User: What is the target, and where does the binder sit?

Advisor: It is a carrier domain-containing protein from Geobacteraceae, possibly just one domain of it. The site spans helices and loops, mixing hydrophobic, polar and charged residues.

User: Here is the target: MTDYTDTIRSFIENEMAGPGPKVTLSPSDSLIDKGIVDSLGVQRLIAYLEKEFGVQIADTEIVPEHFETISAVAQFINWKLTAKE

And the starting minibinder, of 85 residues: SFDFFVDLRRRLRRALEEGADLEEPLRAHRREVERALREAEERVERGEADKYRFRSEEEGLRILRELEEVMEERRERLRREFEAQ

Predicted starting complex, target first:
């Protein structure tokens, strides 16, 4: 089973966490509480996920439960990839 | 506020049920997104790129322009979904 957590964490840490000293995120940290995922940030993350993993994320799937943490995002992407068949 | 498109979907459904033109909710959504993006751009240009977690002013402005296009494409996908009904 492929674990997408590290790939997704790397993007979020390097591209969405902001300037300055590197922010280290655990897979369970709330991205929403930290302000990394807000209305604009979630759209940026979705664009990355669609391109990186070759999936389409429907607007009805854009819910906090899927994007609250790195673990939740990885689990959602795994579900999308296994449901592709 | 987490997802701009939940409210747009609801407004399009209501317009379809009433036999109304879909353009008004679509235009209102475009204006709301444009306003949010313009406000972010102005703050980035004033040196506040880190407030939006961008690594630099140049990157922030490029990302905001790209986000406008992504959200226009998602709006158009939703328009097509409702026009096919």
């Amino acid at each position: 089973m492929t674990d997408y957590t590290d790939t997704i964490r790397s993007f979020i840490e390097n591209e969405m966490a902001g300037p300055g000293p590197k922010v280290t995120l655990s897979p369970s940290d709330s991205l929403i509480d930290k302000g990394i995922v807000d209305s604009l940030g979630v759209q940026r993350l979705i664009a990355y996920l669609e391109k990186e993993f070759g999936v389409q994320i429907a607007d009805t799937e854009i819910v906090p439960e899927h994007f609250e943490t790195i673990s939740a995002v990885a689990q959602f992407i795994n579900w999308k990839l296994t449901a592709k068949e | 506020s987490f997802d701009f498109f939940v409210d747009l979907r609801r407004r399009l459904r209501r317009a379809l049920e009433e036999g109304a033109d879909l353009e008004e909710p679509l235009r209102a959504h475009r204006r709301e997104v444009e306003r949010a993006l313009r406000e972010a751009e102005e703050r980035v240009e004033r040196g506040e790129a880190d407030k939006y977690r961008f690594r630099s002013e140049e990157e922030g402005l490029r990302i905001l322009r790209e986000l406008e296009e992504v959200m226009e494409e998602r709006r158009e996908r939703l328009r097509r979904e409702f026009e096919a009904q």

How should I read the outcomes?

Advisor: The structures and effects on binding are computed, so treat them as plausible guesses rather than measurements. Each mutant carries substitutions in the binder and is compared with the template, the best design so far.

User: What does R77H do?

Advisor: Binder Arg77, in helix 4, forms a salt bridge with target Glu50. Predicted binding is about the same, so the template stays. Histidine only grazes target Gln56, suggesting that this bridge is dispensable here.

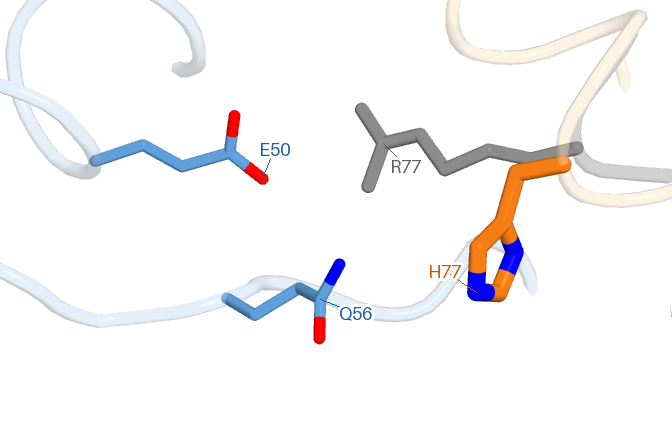
R77H with target Glu50 and Gln56, the old side chain in gray, the new in orange and target residues in blue. Dashes in these pictures mark polar contacts in a single prediction; the text counts only contacts that most of the models share.

User: And R74M?

Advisor: Binder Arg74, one turn earlier, also pairs with target Glu50. Predicted binding is far weaker. The mutant has no reliable placement, so blaming the lost charge is only an inference.

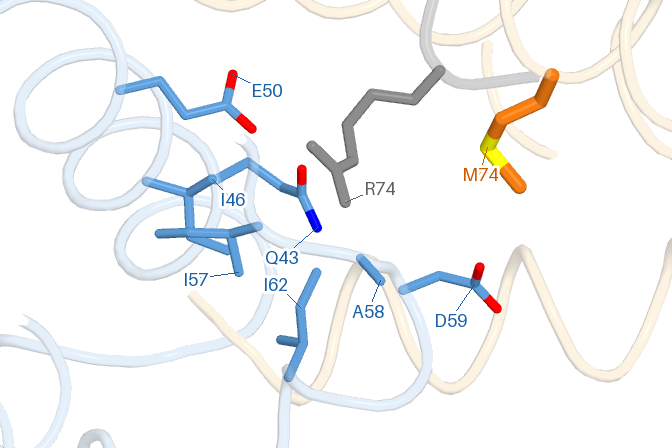
R74M laid onto the template's pose, with target residues including Gln43, Glu50 and Ile57.

User: What about E57R with I63V?

Advisor: In binder helix 4, Glu57 has no stable target contact and Ile63 rests against target Arg44. The modelled interface improves, making this the template. Valine keeps that contact and the new arginine makes no lasting one, so the contacts leave the gain unexplained.

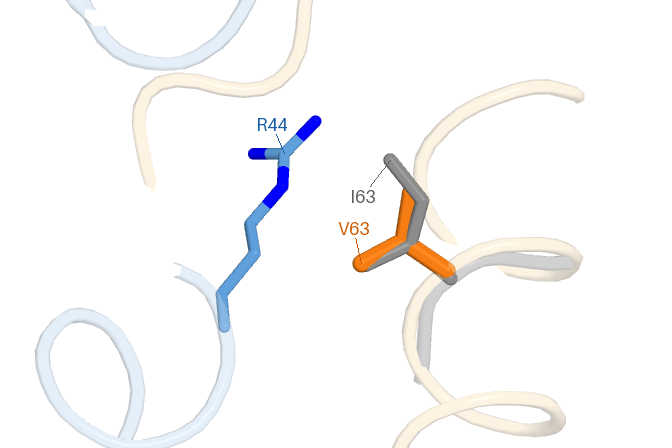
I63V beside target Arg44.

User: D3A with L78Y?

Advisor: Binder Asp3, in the opening loop, hydrogen-bonds to target Gln43 and touches Ile62; binder Leu78, in helix 4, brushes target Asp59. This is a predicted loss. Alanine loses its hold, tyrosine only skims the target, and binder Phe2 leaves target Ile32, Val37 and Ile62. A loosened loop may be responsible.

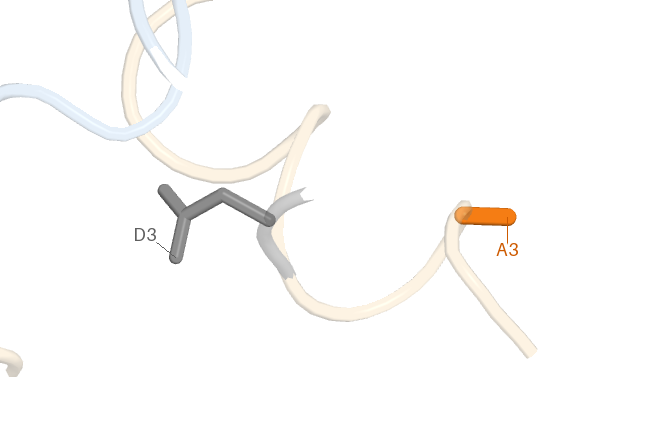
D3A, with the old binder laid onto the new pose.

User: How about E59D with R74V?

Advisor: Binder Glu59, in helix 4, lies near the like-charged target Glu15. In this template, binder Arg74 hydrogen-bonds to target Gln43 and the Ile57 backbone. The mutant is far less likely to bind, by the model. Its placement is uncertain; valine's side chain cannot make those bonds, though neither substitution is isolated.

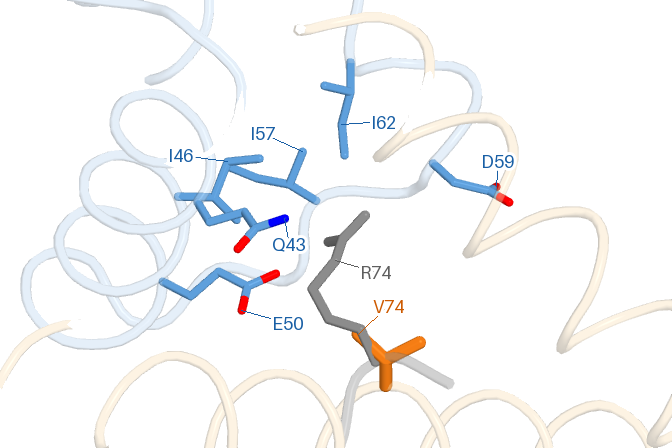
R74V with target residues including Gln43, Glu50 and Ile57.

User: V70H with M71F?

Advisor: In helix 4, binder Val70 touches target Ala47, and binder Met71 touches target Gln43. Predicted binding is stronger, and both carry forward. Histidine hydrogen-bonds to target Gln43 and lies against Ile46 and Ala47, while phenylalanine covers target Leu40 and Gln43. The rings probably fill this helical surface better, though their shares are unknown.

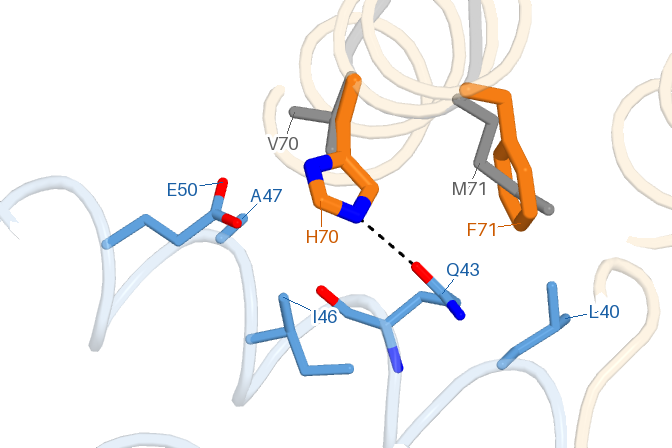
V70H and M71F with target Leu40, Gln43, Ile46, Ala47 and Glu50.

User: What does E18A do?

Advisor: Binder Glu18, in helix 1, has no consistent target partner. The prediction hardly changes, and the template stays. Alanine has no partner either, as suits a position outside the interface.

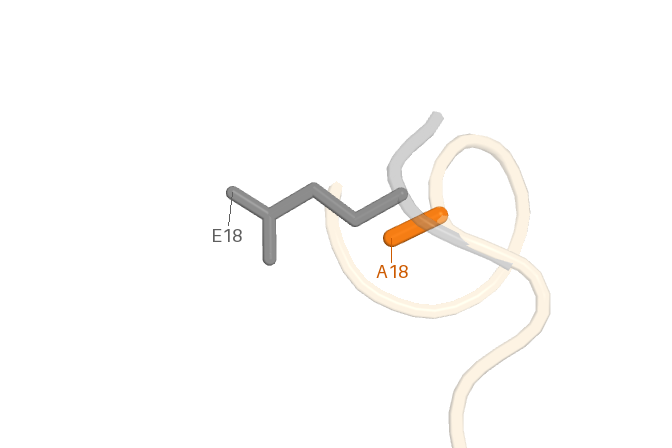
E18A, with no target residue close enough to draw.

User: R55V with R77T?

Advisor: Binder loop residue Arg55 forms a salt bridge with target Glu15 and hydrogen-bonds to the Asn14 backbone; binder Arg77 pairs with target Glu50. The modelled interface deteriorates sharply. Neither replacement keeps contact, so losing both charge pairs is a likely cause.

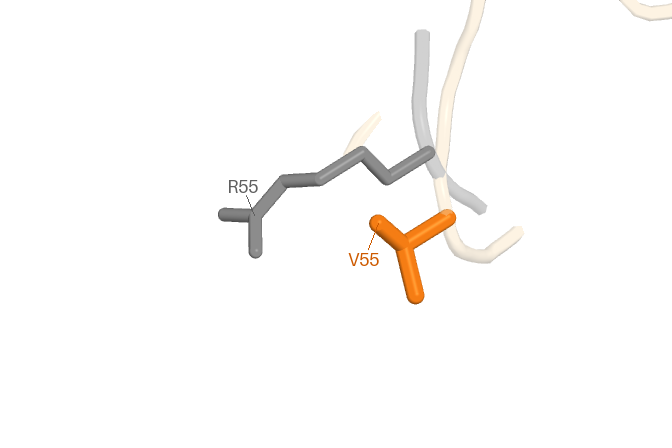
R55V, with the old binder laid onto the new pose.

User: And R53L?

Advisor: Binder Arg53, in that loop, hydrogen-bonds to the target backbone at Ala17, Gly18, Lys34 and Gly35, and touches Ile36. Predicted binding holds level, and the template stays. Leucine only brushes target Gly18, Pro19 and Arg44, but binder Ala49 and Lys51 now reach target Pro19 and Gly35 respectively, perhaps compensating.

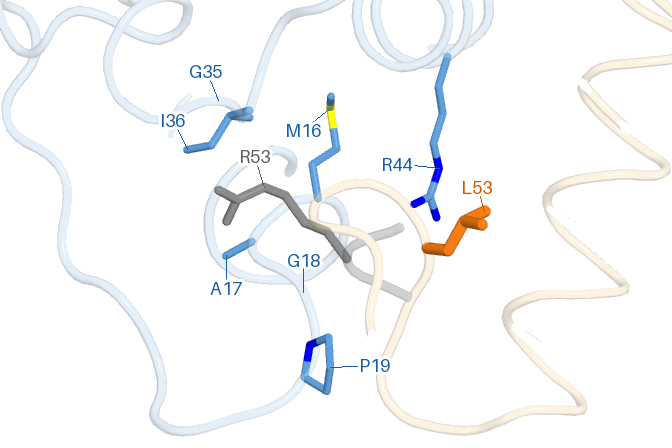
R53L with target residues including Gly18, Pro19, Gly35 and Arg44.

User: What about F2T with R74M?

Advisor: Binder Phe2 nestles among target Ile32, Val37, Val42, Ile62, Val63 and Pro64. Binder Arg74 now holds target Glu50 and the Ile57 backbone. The predicted loss is large. The binder shifts, threonine merely grazes target Ser39, and methionine finds no stable partner. Both hydrophobic and polar anchoring probably suffer.

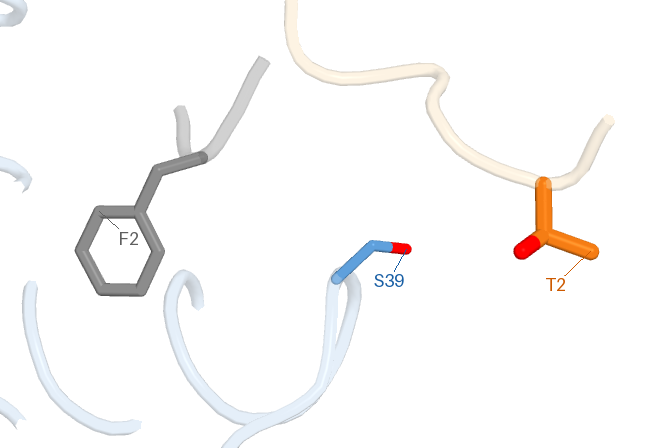
F2T near target Ser39, with the old binder laid onto the new pose.

User: R53G with H70Q?

Advisor: Binder Arg53 grips the target backbone, while binder His70 meets target Gln43, Ile46 and Ala47. The pair is expected to hurt greatly. Both replacements make only glancing contact, and binder Arg74 loses target Glu50 and Ile57. Since leucine is tolerated at 53, glycine's flexibility or the missing histidine may matter more than the missing arginine.

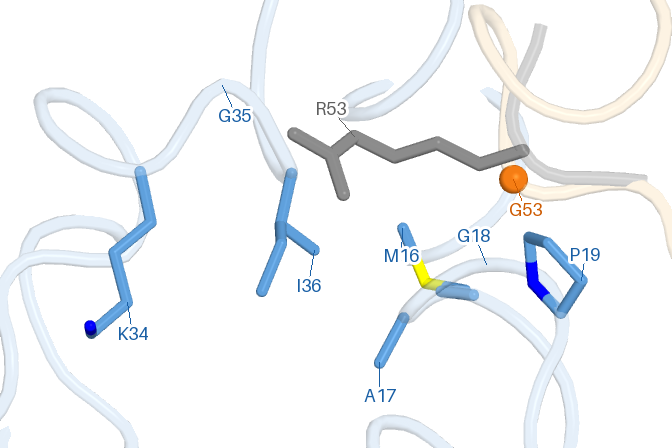
R53G with target residues including Ala17, Gly18, Lys34 and Gly35.

User: L37P with R53M?

Advisor: Binder Leu37, in helix 2, lightly touches target Leu40, and binder Arg53 makes its backbone bonds. Predicted binding is much weaker, with no dependable pose. Proline may disrupt the helix, although methionine's part cannot be separated.

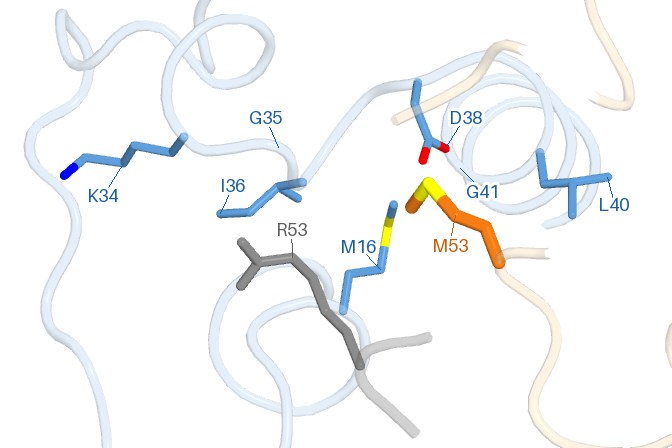
R53M laid onto the template's pose, with target residues including Lys34, Gly35 and Ile36.

User: What does L78G do?

Advisor: Binder Leu78 just reaches target Asp59. The mutant is about as likely to bind, by the model, and is not kept. Glycine loses that contact and the pose shifts. Binder Phe2 leaves target Val37, Val42 and Ile62, while binder Phe5 gains target Ile32, Val37 and Pro64, possibly making up the difference.

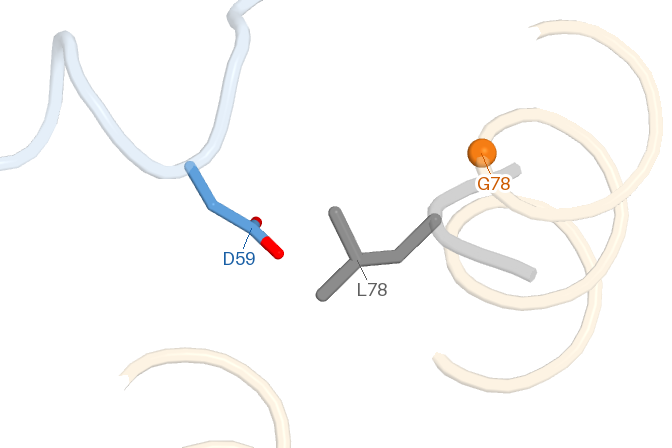
L78G with target Asp59.

User: F2Y with R74A?

Advisor: Binder Phe2 occupies the hydrophobic patch, and binder Arg74 holds target Glu50 and Ile57. The modelled interface deteriorates greatly. Tyrosine retains only target Val42, Ile62 and Pro64, and alanine holds nothing. Losing the arginine could suffice, given R74M, so tyrosine's own effect is unclear.

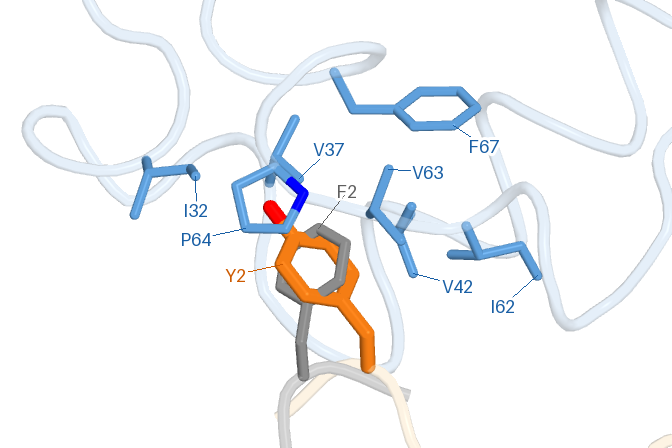
F2Y with target residues including Ile32, Val42, Ile62 and Pro64.

User: How about V63S with H70Q?

Advisor: Binder Val63 rests on target Arg44, and binder His70 hydrogen-bonds to target Gln43. Predicted binding is weaker. Serine loses contact and glutamine keeps only target Ala47. Binder Arg74 lets go of target Glu50 and Ile57, as in the other H70Q mutant, hinting that histidine helps position it.

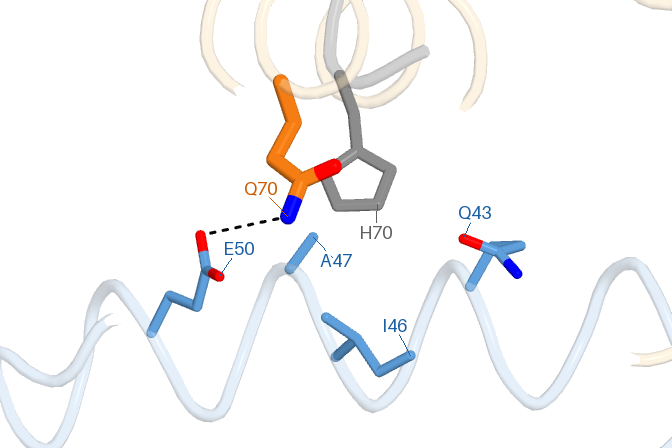
H70Q with target Gln43, Ile46, Ala47 and Glu50.

User: D3F with R77A?

Advisor: Binder Asp3 contacts target Gln43 and Ile62, and binder Arg77 pairs with target Glu50. The result is a large predicted loss. Phenylalanine lies against target Ile62, Val63 and Pro64, but the hydrogen bond and salt bridge vanish. The added packing apparently cannot offset the combined cost.

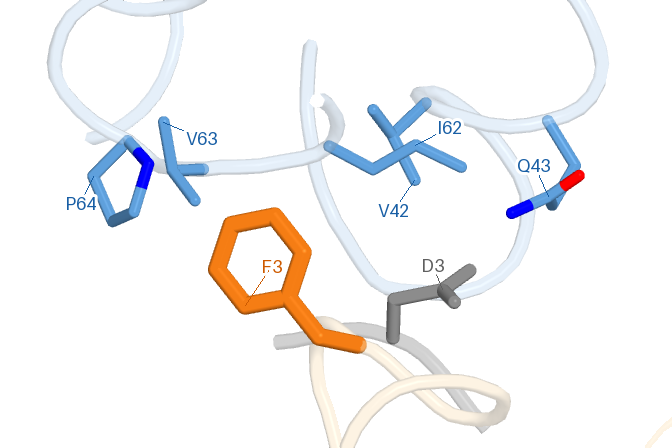
D3F with target Val42, Gln43, Ile62, Val63 and Pro64.

User: And E73R?

Advisor: Binder Glu73, in helix 4, has no persistent target contact. The substitution is expected to help, and it joins the template. Arginine has no such contact either, and binder Glu59 loses a salt bridge to target Arg44, so contacts do not explain the gain. Longer-range attraction to the target's acidic residues is one possibility.

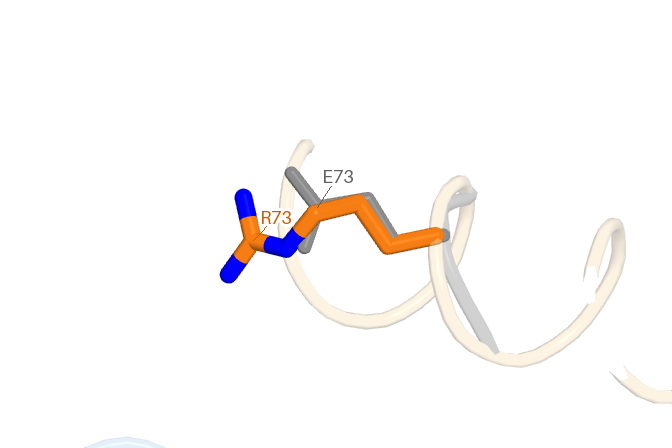
E73R, with no target residue close enough to draw.

User: Which design is best overall?

Advisor: The one carrying E57R, I63V, V70H, M71F and E73R. Its predicted binding is far stronger than at the start, and its interface is confidently modelled.

Its sequence is: SFDFFVDLRRRLRRALEEGADLEEPLRAHRREVERALREAEERVERGEADKYRFRSREEGLRVLRELEEHFERRRERLRREFEAQ

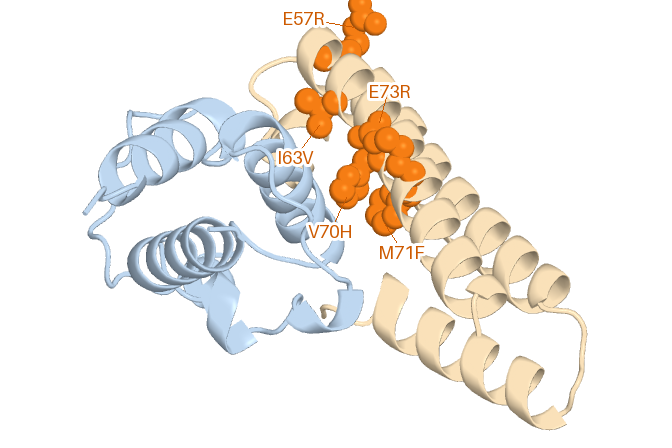
The final complex, with the target pale blue, the binder pale orange and side chains that differ from the start as orange spheres.

User: What does this target want from a binder?

Advisor: The predictions favor arginine at binder position 74, reaching target Glu50 and the Ile57 backbone; every mutant replacing it shows a large predicted loss. They also favor binder His70 and Phe71 together around target Gln43, and hydrophobic side chains at binder 63 and 67 against target Arg44, though 67 is untested. An aromatic ring, here binder Phe2, appears to suit the hydrophobic patch around target Val37 and Ile62.

Binder Asp3 and Arg55, the latter paired with target Glu15, seem worth keeping, on evidence from double substitutions only. Arginine is favored at binder 73, and at 57 alongside Val63, without steady contact. Binder 53 tolerates leucine and 77 tolerates histidine, but other replacements there occur in mutants with large predicted losses. The predictions discourage removing the binder's Arg55 and Arg77 together, glutamine at 70 in either pairing tried, and probably proline within helix 2.